# Side-chain changes in a minibinder against molybdopterin-guanine dinucleotide biosynthesis protein B

The target is molybdopterin-guanine dinucleotide biosynthesis protein B from an unclassified Paenibacillus, or possibly one domain of it.

Target sequence: MSITSYANTPGPGPKVVQVVGYKNTGKSTLTAALTREFSNRGLRVAVIKHDGHDHFQMDREGTDSHRFAEAGAGAVAVMSDTRTAILEKRAARLEDMLHYFKDYDWVLIEGHKQAPYPKLVMARSGEDLLLVQQLERVIGVVSWFPKEEVQNEADFDGQHVIEIDNKGIAWHSVHEPGQVVSVLLSSSR

Starting binder: MSEEERERERLIEEIEEDLRELIEILAAAPNVTVVQPIPEELVSDEEWQRLVRVFLEAWRRYF

Computed backbone of the complex, before any changes:
Amino acid sequence: MSITSYANTPGPGPKVVQVVGYKNTGKSTLTAALTREFSNRGLRVAVIKHDGHDHFQMDREGTDSHRFAEAGAGAVAVMSDTRTAILEKRAARLEDMLHYFKDYDWVLIEGHKQAPYPKLVMARSGEDLLLVQQLERVIGVVSWFPKEEVQNEADFDGQHVIEIDNKGIAWHSVHEPGQVVSVLLSSSR
Amino acid sequence: MSEEERERERLIEEIEEDLRELIEILAAAPNVTVVQPIPEELVSDEEWQRLVRVFLEAWRRYF
């Protein structure tokens, strides 16, 4: 007895990449550019913009874990023919959110730098490269400045460039998002 | 305004800017879905209503 007549067979799920970086490094600029590039190539993309306040006082015991659900709408969605935006008040795990997008080709996660997915690290200056050492699964740096600007410095930033190169982490320009997408599509095949 | 209130206001303003950026990402291409989850414990009901207002205003600017 075949059950395929009533079953929707889910696809293998979306590929995932994170766009991370310190505040004001242009995460949303890159996220928008990658979204455009994926869409121009006929790929369906969803974006999860994670609240970046993971340092907010959740490590303390206490009243926050016992807050009562408050009355009112817990989600707002606005839609057009081709676009959907959702604002949702929930204690949602990122993994649970990804299940909503199982039929998408890619999910871009802006933020949530401690999550276990492949990451692109934004850099506006050499100081921003410190984040690369703090995170797992960094597959690329995307910078506003040419790599050579910091590569020849004798200071702390130059050493980070050497370490990035030694780890095989790709270096990209924020101004060449098509190149970033091409690399992402090649790697995930 | 107390330091605690000032820090609280900065948090909410940052989330408001995140919402505007979310809609800008959405405007970049058709056939895109964007979502911003906000942990329940992060905002009060009053702050949530403020964020909803900003979200809808941002949408109206583009659509």

Every structure and binding outcome described here is computed rather than measured.

## The binder strand and the loop after it

Each mutant is compared with the template, the best binder so far. The first carries L42F, replacing a loop leucine that rests on target F56. Computed binding is essentially unchanged, so the template stays. The phenylalanine only grazes target H55 and F56, which suggests that the ring finds no snug site.

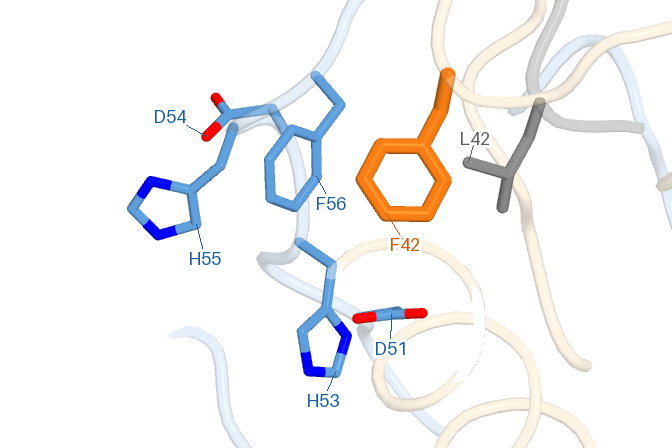
L42F near target H55 and F56, with the old side chain in gray, the new one in orange and target residues in blue. Only one of the repeated predictions is pictured each time, with dashes for its possible hydrogen bonds; the description keeps to bonds found in a majority of the models.

V35S and P37T both alter the binder strand. V35 forms backbone hydrogen bonds with target V47 and K49 and packs against target I86, M97 and F101, while P37 brushes target I48, K49 and E88. This mutant outperforms the template in silico and replaces it. S35 keeps the backbone bonds but packs only on target F101, and T37 reaches target A92. Removing proline restores a backbone NH and may relax the strand, but this pair cannot assign credit.

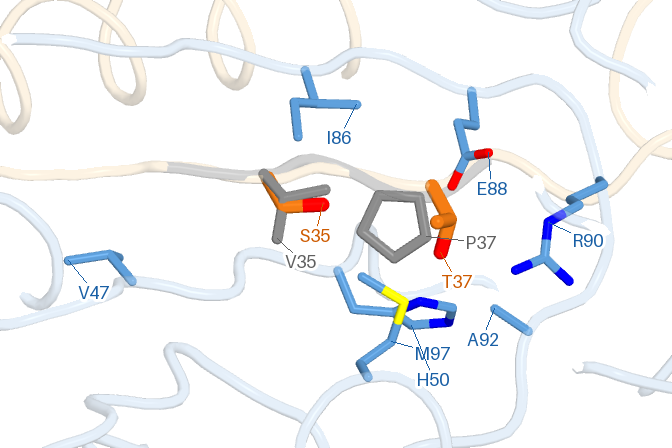
V35S and P37T with target V47, I86, E88, A92 and M97.

E40P replaces a loop glutamate that lies against target K89. Computed binding goes up, and the mutation is carried forward. P40 packs on target K89, R90 and A91, and its rigid ring may hold the loop in a suitable shape as it leaves the strand.

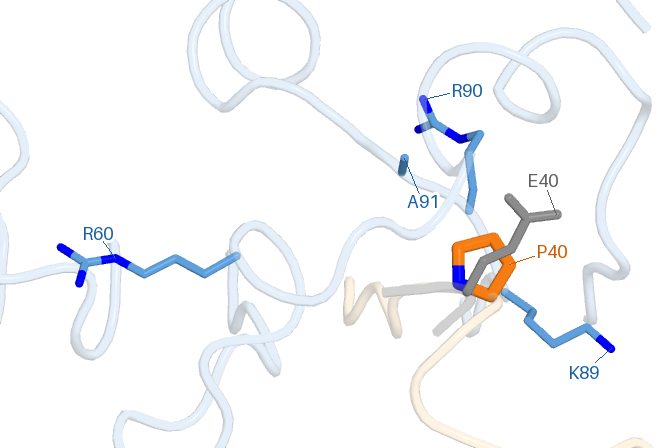
E40P beside target K89, R90 and A91.

## The second helix and its approach

W48N changes a tryptophan in the second helix that covers target G74, L87, E88 and K89. The mutant is expected to be a much weaker binder and is dropped. N48 reaches only target K89, and a small polar amide probably cannot replace the broad indole surface.

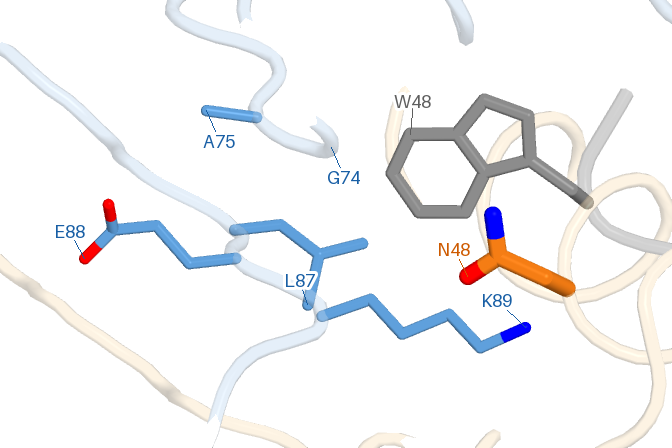
W48N with target G74, L87, E88 and K89.

Further along the helix, F55K replaces a ring seated on target V76, V78, A85, I86 and L87. It scores far below the template. The lysine keeps most of these neighbors and hydrogen-bonds to the backbone of target A85, but loses target V78. Binder E21 also loses its salt bridge to target K49. A flexible, charged chain is probably a poor substitute on this nonpolar patch.

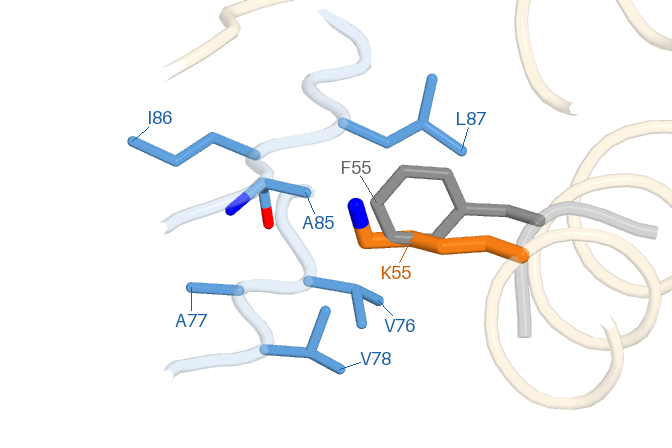
F55K with target V76, V78, A85, I86 and L87.

The next mutant combines L42Q and D45G. L42 touches target F56, and D45, early in the second helix, forms a salt bridge with target K89. Computed binding holds about level, and the template is retained. Neither new residue has a lasting target contact, so both original interactions appear dispensable, although a new contact between binder V43 and target K89 may compensate.

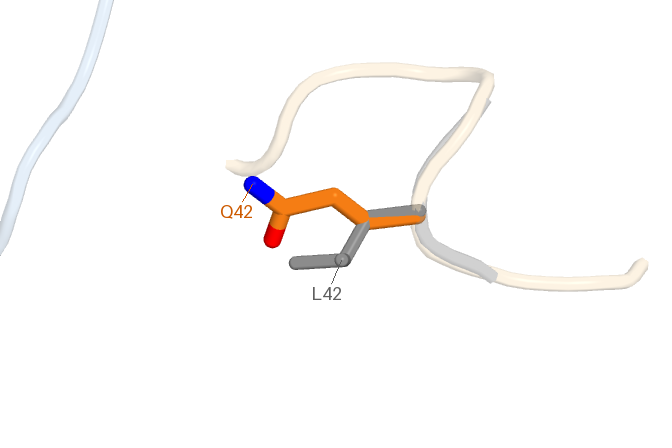
L42Q, with the old binder laid onto the new pose and no target residue close enough to be drawn.

## The end of the first helix

A28M and A29L enlarge adjacent alanines where the first helix turns toward the strand. A28 packs on target A32 and R36, and the backbone of A29 hydrogen-bonds to target R83. The pair is expected to hurt severely and is discarded. No reliable bound arrangement is predicted, so new contacts cannot be read. One or both side chains may be too large for this close approach.

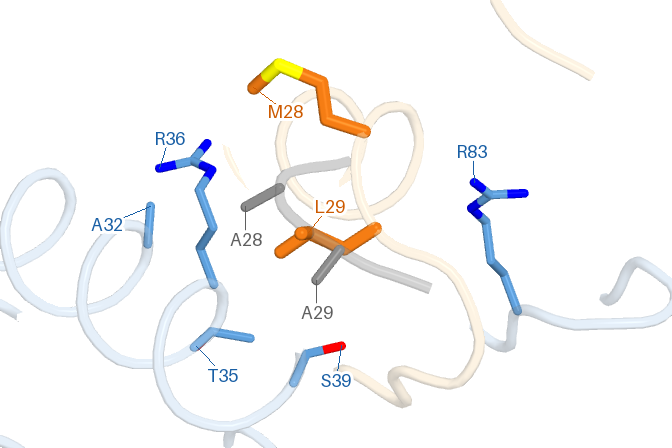
A28M and A29L with target A32, T35, R36 and R83.

## Along the strand and its flanks

Q36M is tested together with L42F. In the strand, Q36 packs on target K49 and makes backbone bonds with target I86 and E88, while L42 rests on target F56. The mutant is expected to be a stronger binder and becomes the template. M36 keeps the glutamine's contacts and adds target L87, whereas F42 only skims target F56. Since L42F alone was neutral in an earlier template, the nonpolar methionine is the likelier contributor, though it is not tested alone.

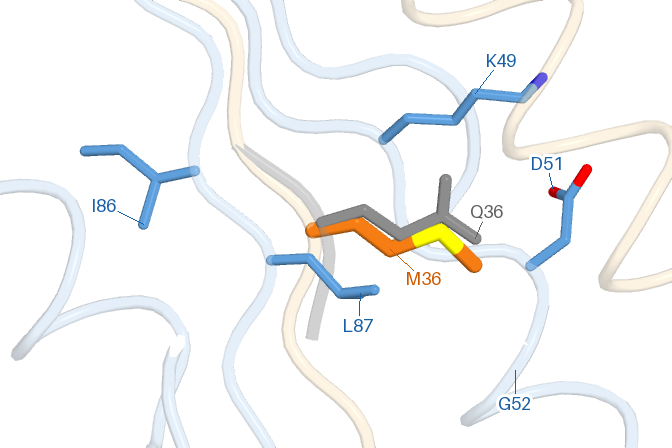
Q36M with target K49, I86 and L87.

S35V restores the starting valine in place of a serine that pairs with the backbone of target V47 and K49 and touches target F101. Computed binding goes down sharply, so serine stays. Valine keeps the backbone bonds and regains target I86 and M97, but binder T37 loses its contact with target M97. This isolates a preference for serine in the current template. The contacts do not readily explain it, though the smaller residue may let the strand settle better.

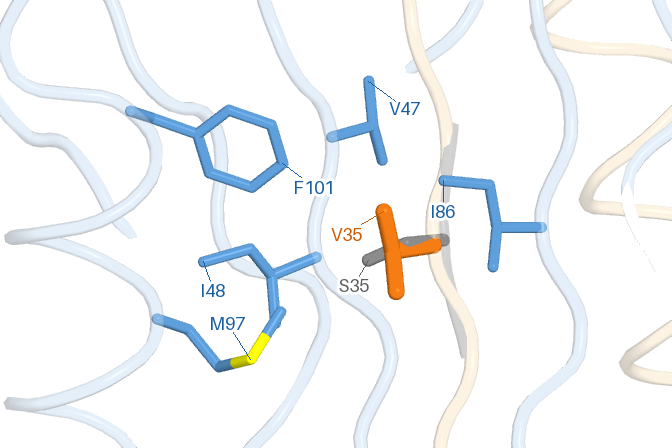
S35V with target V47, I86, M97 and F101.

V43I and V52F enlarge a loop valine touching target K89 and a second-helix valine touching target V76. The mutant underperforms by a wide margin in silico and is set aside. Both new residues keep the same partners, while binder I25 loses target S28. The added bulk may shift the helices, but the contacts do not show which mutation is responsible.

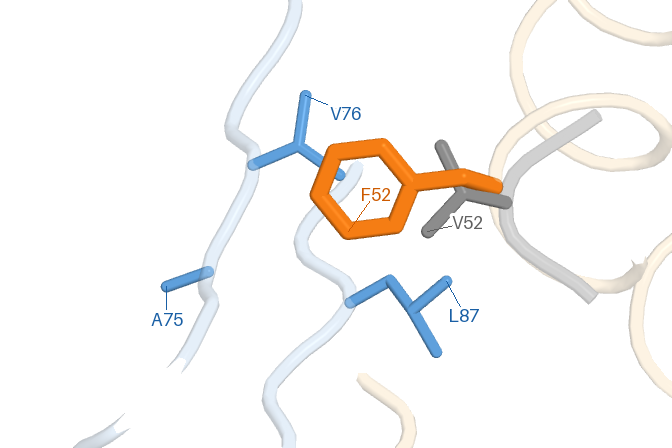
V52F with target A75, V76 and L87.

The following mutant carries V32N and F55L. V32 packs on target T35 and makes backbone bonds with target T82 and T84, and F55 covers the patch around target V76, V78 and L87. It scores far below the template, which is kept. N32 preserves the backbone bonds but loses the packing, and L55 reaches only target V76 and L87. Either loss of nonpolar surface could account for the result.

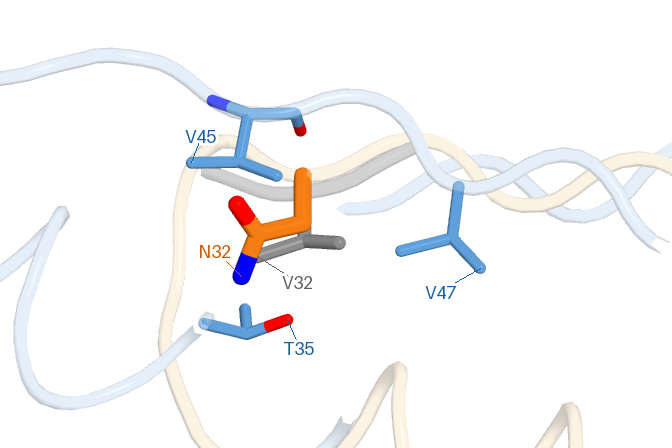
V32N with target T35, V45 and V47.

F42I and L56G alter two peripheral residues: F42 lightly touches target F56, and L56, in the second helix, lightly touches target V76 and V78. Computed binding goes down, and neither mutation is kept. I42 grazes target D51 and H53, and G56 has no persistent contact. Position 42 has tolerated other substitutions, so a helix loosened by glycine is a plausible but unisolated cause.

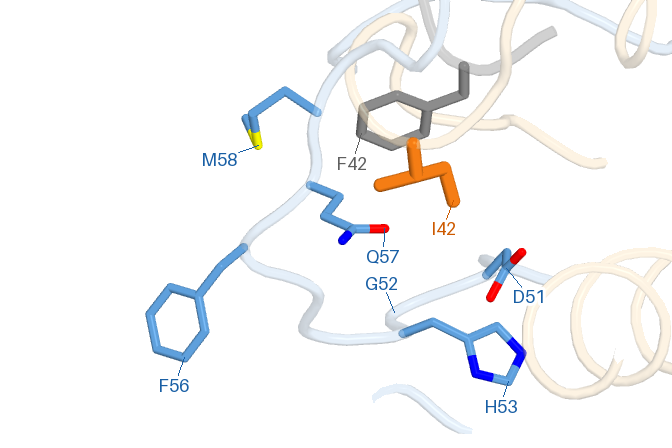
F42I with target D51, H53 and F56.

T37W and I38A change the end of the strand. T37 packs on target A92 and M97, and I38 makes backbone bonds with target E88 and R90. The mutant is expected to be a far weaker binder and is dropped. Its placement on the target is too uncertain to assign contacts. Tryptophan may crowd the site, or alanine, which favors strands less than isoleucine does, may weaken the pairing.

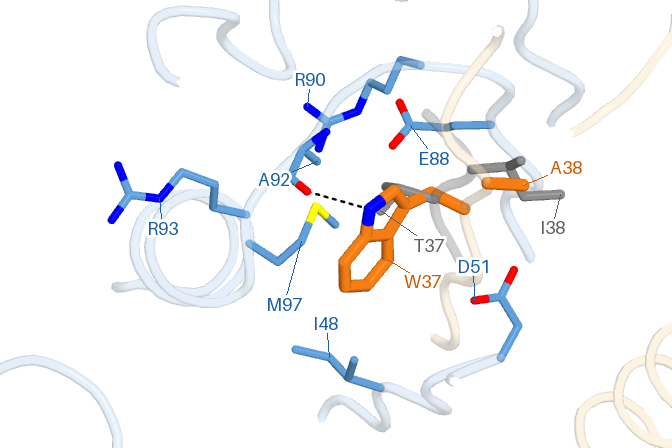
T37W and I38A with target E88, R90, A92 and M97.

## The surface around target R83

L26A shortens a first-helix leucine that packs on target R83, T84 and A85 and hydrogen-bonds to R83 through its backbone. The mutant scores above the template and takes its place. A26 loses the packing but keeps the hydrogen bond. Binder A27 gains a backbone bond to target R83, binder P30 now packs on that arginine, and binder S35 gains a hydrogen bond to the backbone of target V47. The smaller side chain may let the helix end and target R83 fit together more closely.

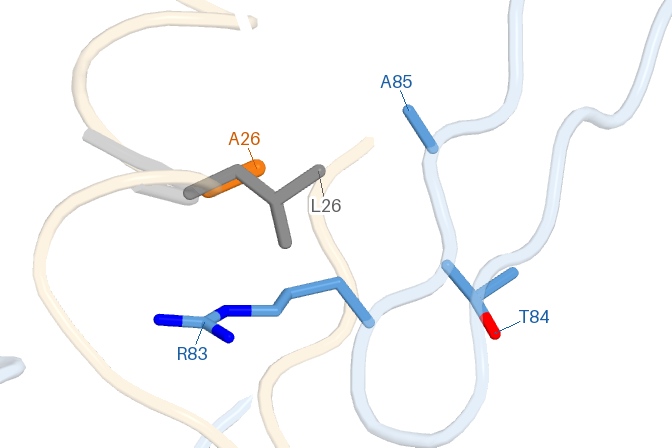
L26A with target R83, T84 and A85.

V43D and W59E introduce acidic residues. V43 touches target K89, and W59, in the second helix, spreads over target V78, M79, S80, R83 and A85. The combination is expected to hurt greatly and is not adopted. The prediction gives no dependable binding position. Losing the large tryptophan surface is a likely cause, but the aspartate may also contribute.

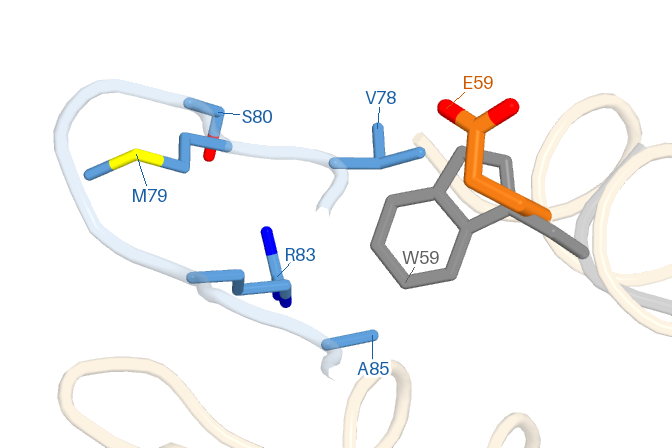
W59E with target V78, M79, S80, R83 and A85.

## The rim of the interface

P39W replaces a loop proline in slight contact with target R90 and A91. The mutant scores about level with the template, which stays. W39 packs on target A91, and binder T37 gains target R90. Much of the indole probably remains exposed and adds little.

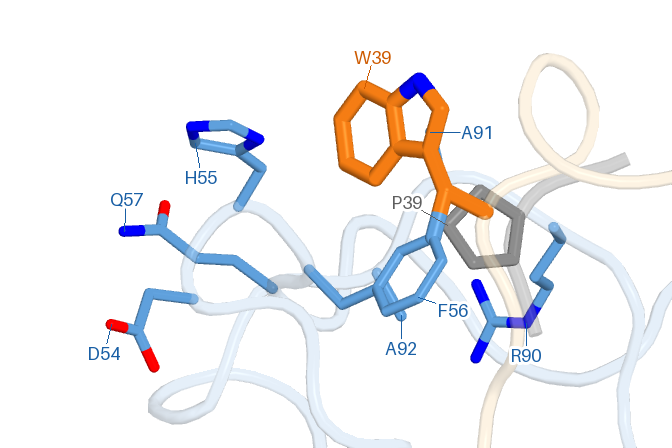
P39W with target F56, R90 and A91.

E5Q neutralizes a first-helix glutamate that has no sustained target contact. Computed binding hardly moves, and the mutation is not kept. Q5 also stays clear of the target, consistent with a position outside the interface.

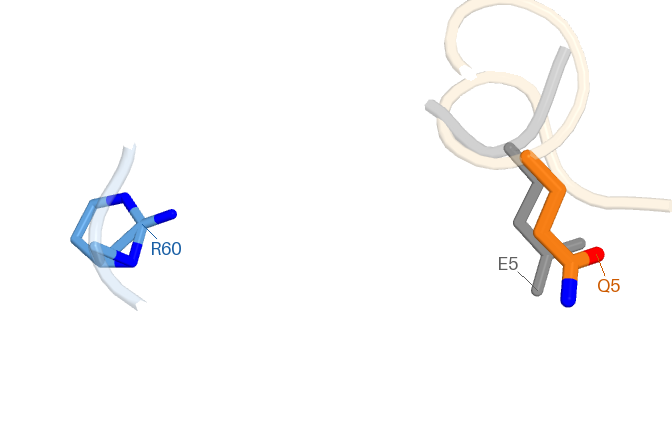
E5Q with target R60.

## What the predictions favor

The best design carries L26A, V35S, Q36M, P37T, E40P and L42F. It is expected to be a much stronger binder than the starting design, and its interface is predicted with confidence.

Final binder: MSEEERERERLIEEIEEDLRELIEIAAAAPNVTVSMTIPPEFVSDEEWQRLVRVFLEAWRRYF

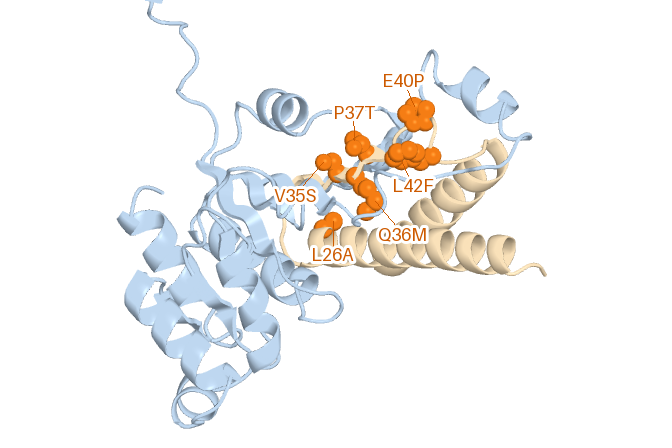
The whole final complex, with the target in pale blue, the binder in pale orange and side chains that differ from the start as orange spheres.

The predictions favor a binder strand, residues 32 to 38, that pairs through its backbone with target V45 to K49 on one side and target T82 to R90 on the other. Serine is preferred to valine at binder position 35. M36 and T37 each arrive in a favorable pair, and proline suits position 40.

On the second helix, the predictions favor large aromatic residues: W48 against target L87 to K89, F55 on the nonpolar patch around target V76 and V78, and probably W59 beside target V78 to S80. The first helix is modelled to fit best with alanine at 26, leaving room near target R83, and probably with small residues at 28 and 29. Its salt bridges to target K23 and K49 are present in the final model but are not tested directly. Binder positions 5, 39, 42 and 45 appear tolerant.

The predictions argue against polar or charged replacements for the aromatic anchors. On the weaker evidence of paired mutations, they also argue against added bulk at binder positions 28, 29, 37, 43 and 52, asparagine at 32, alanine at 38 and glycine at 56. More side-chain contact is not always better here, since positions 26 and 35 both give higher computed binding with the smaller residue.